The target is the lysozyme inhibitor LprI N-terminal domain-containing protein of Enhygromyxa salina, possibly a single domain of it.

Target sequence, whose residues are cited without a prefix: MTNRVSLSLALLLTTLTLTACGPSADDEAKMKEKMALETARAELMLNAPDCESLEVSLTEFKATNADKLASLDTWWVALGDGAKDKLIEANKAEWDRQSGAMIKASACSEALKAGL

Starting antibody Fv, numbered sequentially along its heavy (H:) and light (L:) chains: VH: EVKLHQSGAELVNPGASVKISCKAPGYGFSHNFIEWVKQRPGHGLEWIGEIRLSSGKANYNEKFKDKATFTADTSSNTAYMQLSSLTSDDSAVYYCAKSAFAYWGQGTTVTVSS VL: DIELTQSPSSMYASLGERVTITCKASQDVNDLLNWFQQKPGKSPKTLIYHADILADGVPSRFSGSGSGQDYSLIISSLEFEDMGIYYCLQHNSLPNTFGGGTKLELK

The predicted pose of the binder on its target:
Amino acid sequence: MTNRVSLSLALLLTTLTLTACGPSADDEAKMKEKMALETARAELMLNAPDCESLEVSLTEFKATNADKLASLDTWWVALGDGAKDKLIEANKAEWDRQSGAMIKASACSEALKAGL
Amino acid sequence: EVKLHQSGAELVNPGASVKISCKAPGYGFSHNFIEWVKQRPGHGLEWIGEIRLSSGKANYNEKFKDKATFTADTSSNTAYMQLSSLTSDDSAVYYCAKSAFAYWGQGTTVTVSS
Amino acid sequence: DIELTQSPSSMYASLGERVTITCKASQDVNDLLNWFQQKPGKSPKTLIYHADILADGVPSRFSGSGSGQDYSLIISSLEFEDMGIYYCLQHNSLPNTFGGGTKLELK
């Protein structure tokens, strides 16, 4: 029974740490960077005069920010769902605004439309 | 066009429970919440709550937290709302919506017999 | 909770008339305000999102404006098919809240 209790307690503590403690200060800082980049991308989507201009702007945005986007994507994918949920809730307004920008941009891309 | 498909109308007895489904075609639940909305005959729209399908995280309107329970099946792109302990006040059309309320389901009518 | 007050609660208008419906929020909602049209027996249809972005497939006679706490839906020239109930929604802060609706009827 000792090994099962120890393993269950360790798993519970690990789960509790990932979900109950919430995001770290580093996680909050990375979320702020993520939201800033995604806001800049959303502005490109909302302000593009046509689909050709949008494709050019998004390609340039991706190229200019490639390393930071890759680093943030790696961090985001690895982040536990509890921390993600808390970070999303704290940034609800901007999260929902990005949905609107994606909807507008989806008129230009079947891939974007499928992801909605 | 993006369309949400809801399960069919329900006629149920008082005190029973009902489970309404909302299926989205394609992909995209990972970044979006499914919203649930109530409309009683001759009344406006009331927000019940939302669920993020990737995590199962739900946010409920306090008014409905003891009435509604949200679940999801990401493999089928389907969200569910269960309504419990039904009374005549629960007779309404229930809608799902997604992508910050940009897209709406066709509605599911629930009628609680008197 | 953020309260949305729509005005008027109901109105009659003539074909071709310019119609303005307003939505006042009790707090700043940062343009996260949508407008919907609901016809009898139908689900809501999104007209405007982000205060002023026209949804795909919605006629250009519809427009939205406003910021902060004060928003408007405008129908530049009313058509018969525009009869129904119009709702605003804020999704800036939980709980998400709807306005009480504006019923638009043909005079």

Every structure and binding outcome here is a prediction from a modelled interface, not a measurement.

## Design 1: H:F33Y

For the H:F33Y variant, the interface with the target is predicted to bind far worse than that of the starting antibody. H:F33, in CDR-H1, rests its ring against I88 on a target helix, a simple hydrophobic pairing. With tyrosine, the model cannot place the antibody on the target with confidence. The two side chains differ only by a hydroxyl, so a reasonable inference is that this site lacks either the room or a hydrogen-bonding partner for it. The starting antibody remains the incumbent, the best design so far.

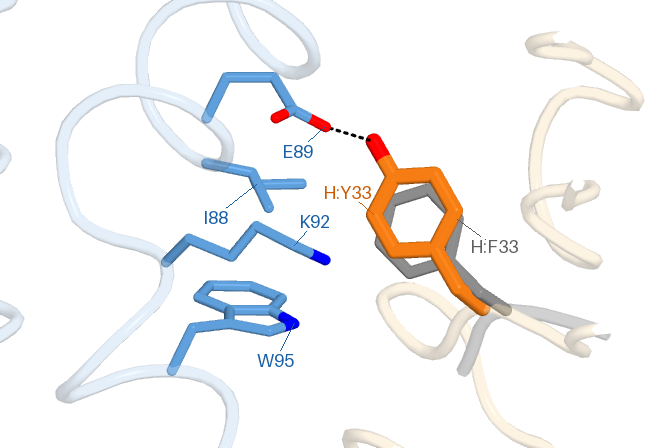
H:F33Y beside target residues I88, E89, K92 and W95, with the old side chain in gray, the new one in orange and the target's residues in blue. The close-ups each come from a single predicted structure, whose polar contacts are dashed; the text counts only contacts that most of the models share.

## Design 2: H:S99R

When H:S99R is put into the binder, predicted affinity for the target falls steeply. The original serine, in CDR-H3, only grazes the target's S99, I103 and L116, and the arginine variant yields no reliable complex. A long, positively charged side chain may be hard to accommodate near these uncharged residues, especially next to the binder's own H:K98. Without a dependable structure this remains conjecture, and the serine stays.

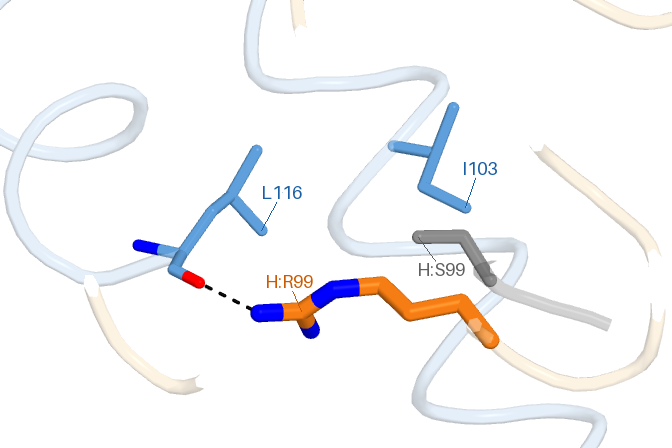
H:S99R with target residues I103 and L116.

## Design 3: L:S93E

The predicted verdict on L:S93E is that it is inconsequential. Neither the serine nor the glutamate at this CDR-L3 position keeps up any contact with the target. The new negative charge probably faces solvent, where it would cost little and contribute little. The incumbent is unchanged.

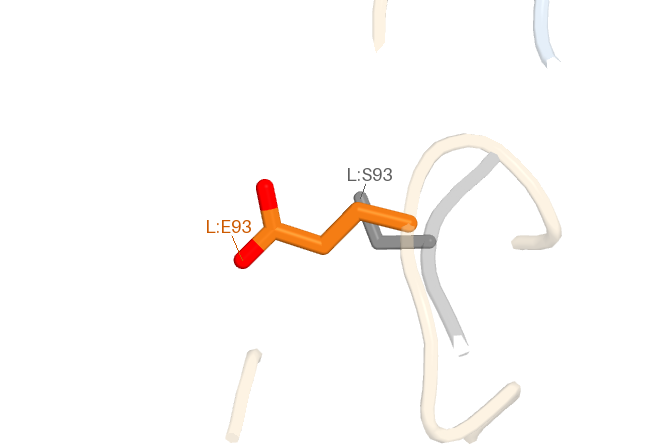
L:S93E, with no target residue near enough to be drawn.

## Design 4: L:L32M

The L:L32M form of the binder is expected to grip the target far less tightly. L:L32, in CDR-L1, lies against the target's A93, D96 and R97, which span about a turn of helix. With methionine, no convincing binding arrangement emerges. Both residues are hydrophobic, so shape is the likelier issue: leucine is compact and branched, whereas methionine is longer and more flexible and may fit this surface poorly. Leucine is retained.

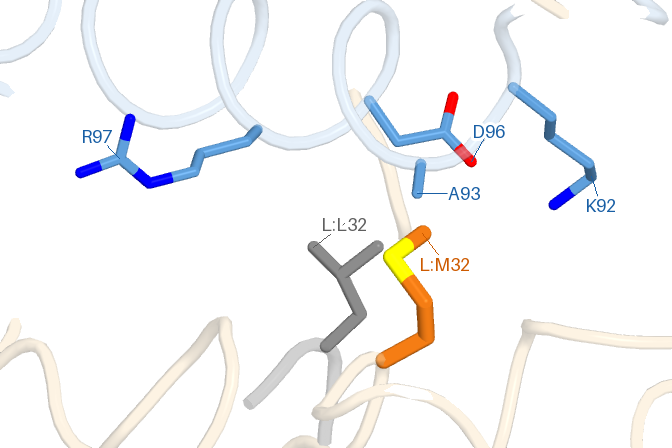
L:L32M with target residues K92, A93, D96 and R97.

## Design 5: H:A102V

Carrying H:A102V, the modelled complex appears more stable than the incumbent. Alanine at this CDR-H3 position hardly reaches the target's I103, while valine packs against it. The added methyl groups plausibly close a gap between nonpolar surfaces and shield them from water.

Contacts also appear elsewhere. H:F33 now meets the target's K92 and W95, and L:Y49 forms a hydrogen bond to the backbone of K104, so some of the benefit may come from a better seating of the whole antibody. This design becomes the incumbent.

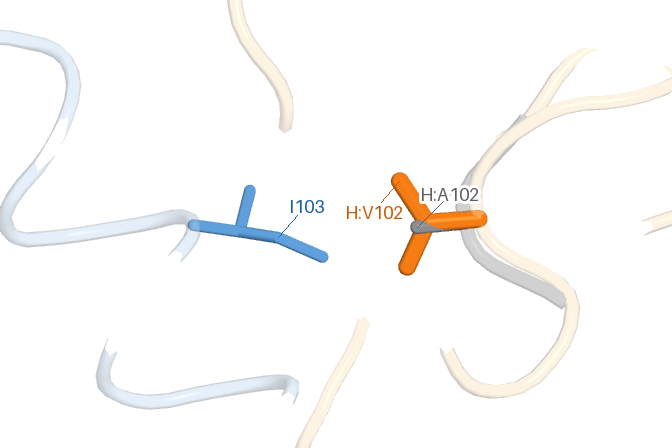
H:A102V with target residue I103.

## Design 6: L:I53M

All told, the L:I53M variant is predicted to bind the target more weakly. In the incumbent, L:I53 of CDR-L2 leans on the target's K104. Methionine keeps that contact and also reaches L46, so the contacts alone do not account for the loss. One possibility is that fixing a flexible side chain in place costs more than the extra packing returns. The replacement is discarded.

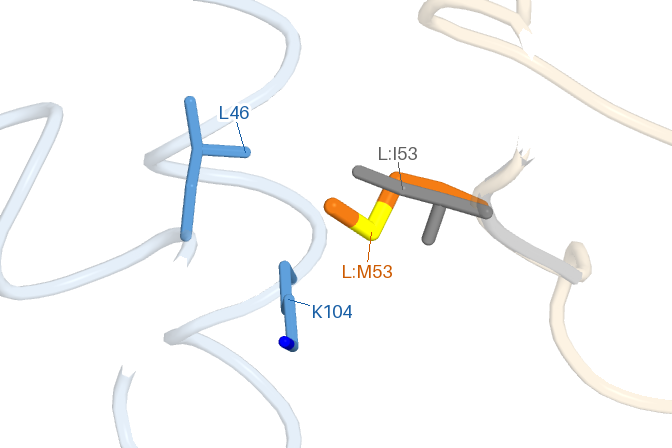
L:I53M with target residues L46 and K104.

## Design 7: H:S30N

For the H:S30N variant, the modelled interface binds better than the incumbent's. Neither serine nor asparagine at this CDR-H1 position is in steady contact with the target at this stage, which leaves the gain without a direct explanation. Asparagine can both donate and accept hydrogen bonds and adopts unusual backbone angles relatively easily, so an effect on the shape of the loop is conceivable. H:S30N joins H:A102V in the incumbent.

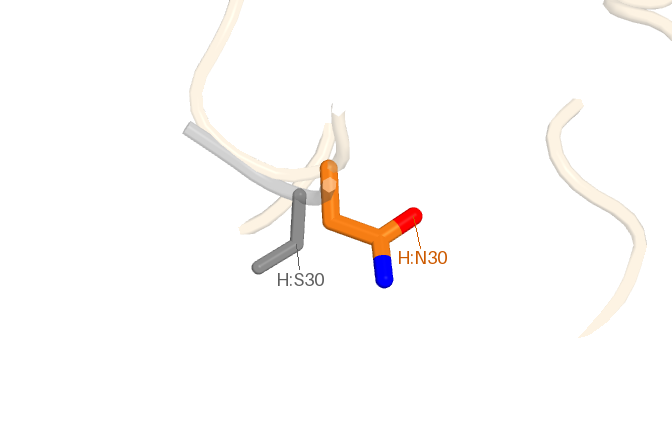
H:S30N, with no target residue within drawing range.

## Design 8: H:H31N

With H:H31N in the binder, computed affinity for the target rises. The histidine, next along CDR-H1, packs against the target's W95, whereas the asparagine makes no lasting contact with the target. An improvement that accompanies a lost contact is not explained by the contacts themselves. The smaller residue may let the loop settle more comfortably against the helix, though that is only an inference. The replacement is carried forward.

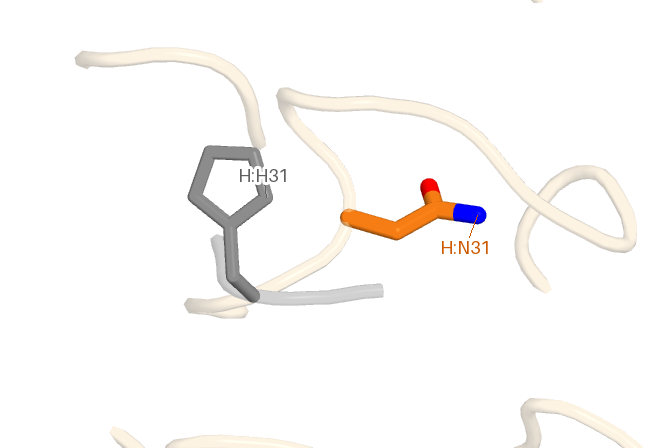
H:H31N, with the old binder laid onto the new pose and no target residue close enough to be drawn.

## Design 9: H:S55N

For H:S55N, the predicted verdict is strongly detrimental. H:S55, in CDR-H2, sits against the target's D81 and hydrogen bonds to D85. Once it is replaced, the model no longer settles on a trustworthy complex. Serine offers a hydroxyl close to the backbone, well suited to a nearby carboxylate. Asparagine can also donate a hydrogen bond, but it is bulkier and holds its donor farther out, which may spoil the fit against the aspartates. The incumbent keeps its serine.

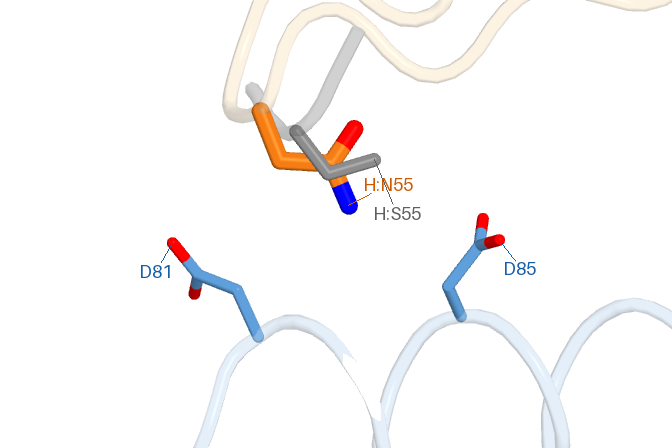
H:S55N with target residues D81 and D85.

## Design 10: L:N92S

The L:N92S form of the binder is predicted to grip the target less tightly. Asparagine and serine alike only brush the target's A93 from this CDR-L3 position, and the variant even gains a backbone hydrogen bond between L:N30 and the target's R97. These contacts offer no reason for the decline. The asparagine may help to support the light-chain loops from within, and it is kept.

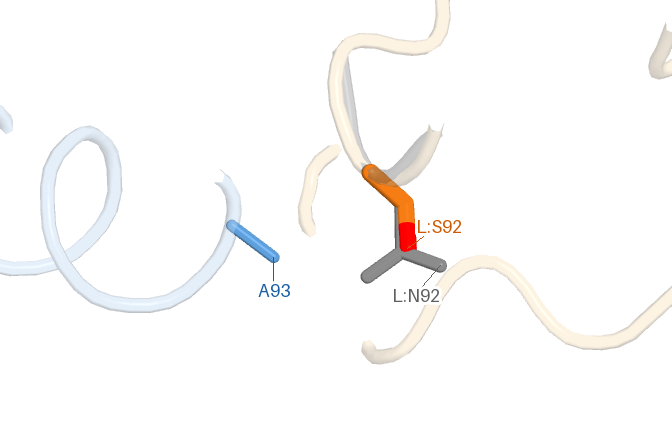
L:N92S with target residue A93.

## Design 11: H:A100I

Carrying H:A100I, the complex appears more stable in the model than the incumbent. Alanine at this CDR-H3 position touches only the target's D96. Isoleucine keeps that contact and extends along the helix to S99 and I103, suggesting that it fills space the methyl group leaves empty and adds hydrophobic packing beside H:V102.

The surrounding interface adjusts as well. H:Y103 comes to rest on the target's L116, while R97 gains packing from L:H50 and a backbone hydrogen bond with L:N30. In exchange, H:F33 loses its contacts with the target's K92 and W95, and H:E50 loses a salt bridge to K92. The predicted balance is favorable despite these losses, and this design becomes the incumbent.

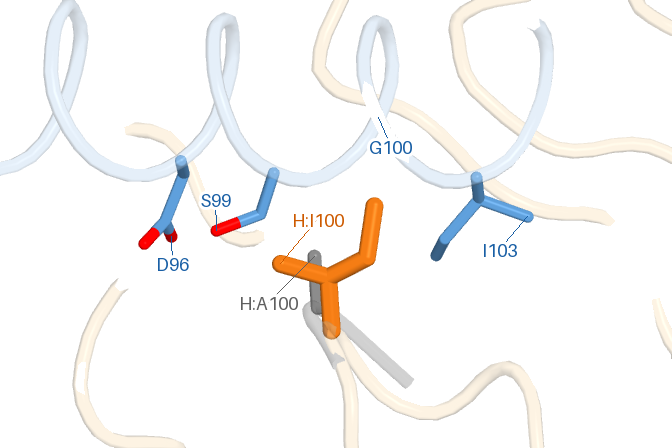
H:A100I with target residues D96, S99, G100 and I103.

## Design 12: L:Y49A

Overall, the L:Y49A variant is expected to bind the target far more weakly. Although L:Y49 belongs to the framework, it covers the target's G100 and I103 and hydrogen bonds to the backbone of K104. Glycine has no side chain, so it leaves a flat patch of helix that an aromatic ring can approach closely. Alanine supplies neither the ring nor the hydroxyl, which probably explains why the variant cannot be positioned with any certainty. The tyrosine stays.

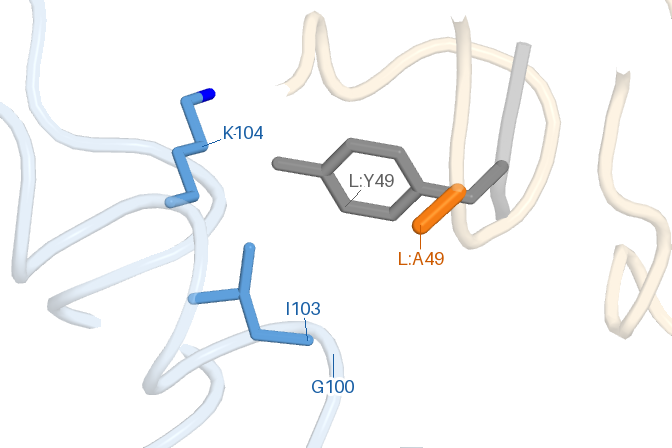
L:Y49A with target residues G100, I103 and K104.

## Design 13: H:S99E

For the H:S99E variant, the interface is predicted to bind no differently. The incumbent's serine makes glancing contact with the target's I103 and L116, and glutamate with I103 alone. Elsewhere, H:F29 gains packing against the target's I103, S106 and K113, while H:Y103 parts from L116, and these changes may offset one another.

This CDR-H3 position therefore does not simply exclude charged or larger residues. The earlier setback with arginine may reflect its positive charge or greater length, although the two replacements are made in different backgrounds. Serine is retained.

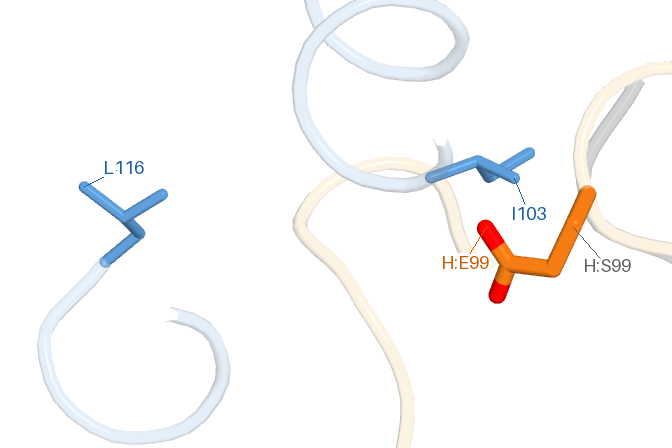
H:S99E with target residues I103 and L116.

## Design 14: L:L94Y

When L:L94Y is introduced, predicted affinity for the target holds. Leucine at this CDR-L3 position lies against the target's K92, and tyrosine does the same. The hydrocarbon stem of a lysine can pack with either an aliphatic or an aromatic partner, and the larger ring finds no further contact. The incumbent stands.

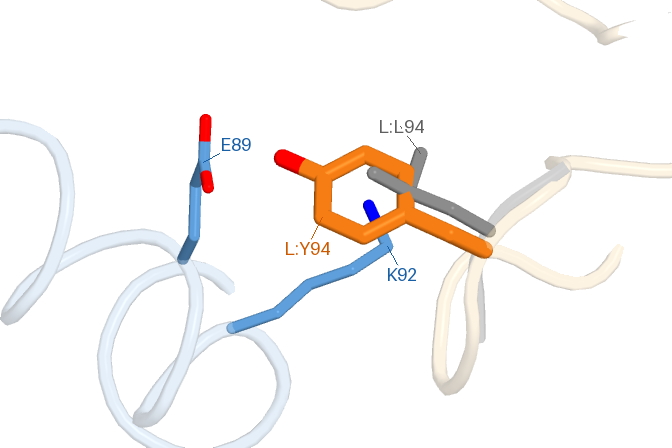
L:L94Y with target residues E89 and K92.

## Design 15: H:K57N

The computed verdict on H:K57N is that it makes little difference. H:K57, in CDR-H2, packs against the target's D85 without forming a salt bridge, and asparagine preserves that packing. The positive charge thus seems dispensable, perhaps because H:R52 already pairs with this aspartate. The replacement is not adopted.

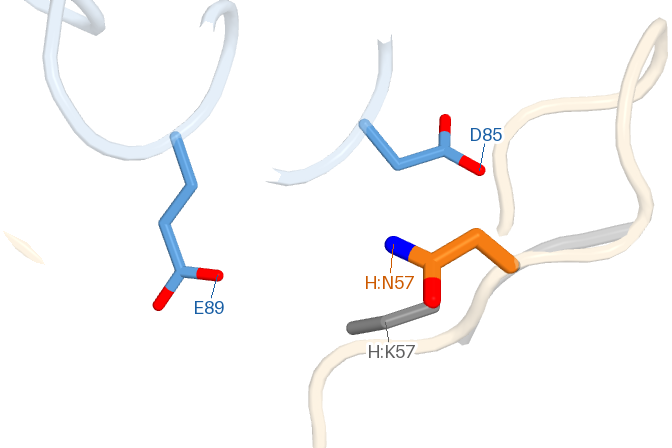
H:K57N with target residues D85 and E89.

## The resulting antibody

The best design overall is design 11, which carries H:S30N/H:H31N/H:A100I/H:A102V. It is predicted to bind far better than the starting antibody, and its interface is modelled with confidence.

Final sequence: VH: EVKLHQSGAELVNPGASVKISCKAPGYGFNNNFIEWVKQRPGHGLEWIGEIRLSSGKANYNEKFKDKATFTADTSSNTAYMQLSSLTSDDSAVYYCAKSIFVYWGQGTTVTVSS VL: DIELTQSPSSMYASLGERVTITCKASQDVNDLLNWFQQKPGKSPKTLIYHADILADGVPSRFSGSGSGQDYSLIISSLEFEDMGIYYCLQHNSLPNTFGGGTKLELK

In this complex H:N30, which has no steady contact when first introduced, packs against the target's W95 and Q98, makes a backbone hydrogen bond with W95 and hydrogen bonds to S99. Beside it, H:F29 rests on the target's M102. CDR-H1 thus appears to have reseated as the replacements accumulate.

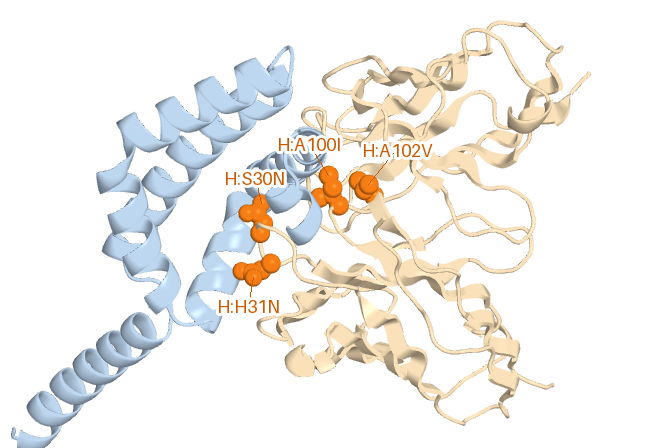
The whole final complex, with the target in pale blue, the binder in pale orange and the side chains that differ from the start as orange spheres.

## What the target wants from a binder

The predictions favor branched hydrophobic side chains at H:100 and H:102, where isoleucine and valine converge on the target's I103. They also favor keeping the tyrosine at L:49 over G100 and I103, the compact leucine at L:32 against A93 and R97, and the phenylalanine at H:33 on I88. At the acidic patch of D81 and D85, they favor a small hydroxyl at H:55, and in CDR-H1 they favor asparagine at H:30 and H:31.

Other polar contacts anchor the final model but are untested by replacement. H:R52 forms salt bridges with the target's D81 and D85, L:H91 hydrogen bonds to D96, L:N96 to K92, and H:K98 to the backbone of L116.

The predictions argue most strongly against stripping the side chain from L:49, placing arginine at H:99, or making the seemingly conservative replacements H:F33Y, H:S55N and L:L32M. They also disfavor L:I53M and L:N92S, even though both add a contact. L:93, L:94 and H:57 tolerate the replacements tried, as H:99 tolerates glutamate, but none of these brings a predicted gain.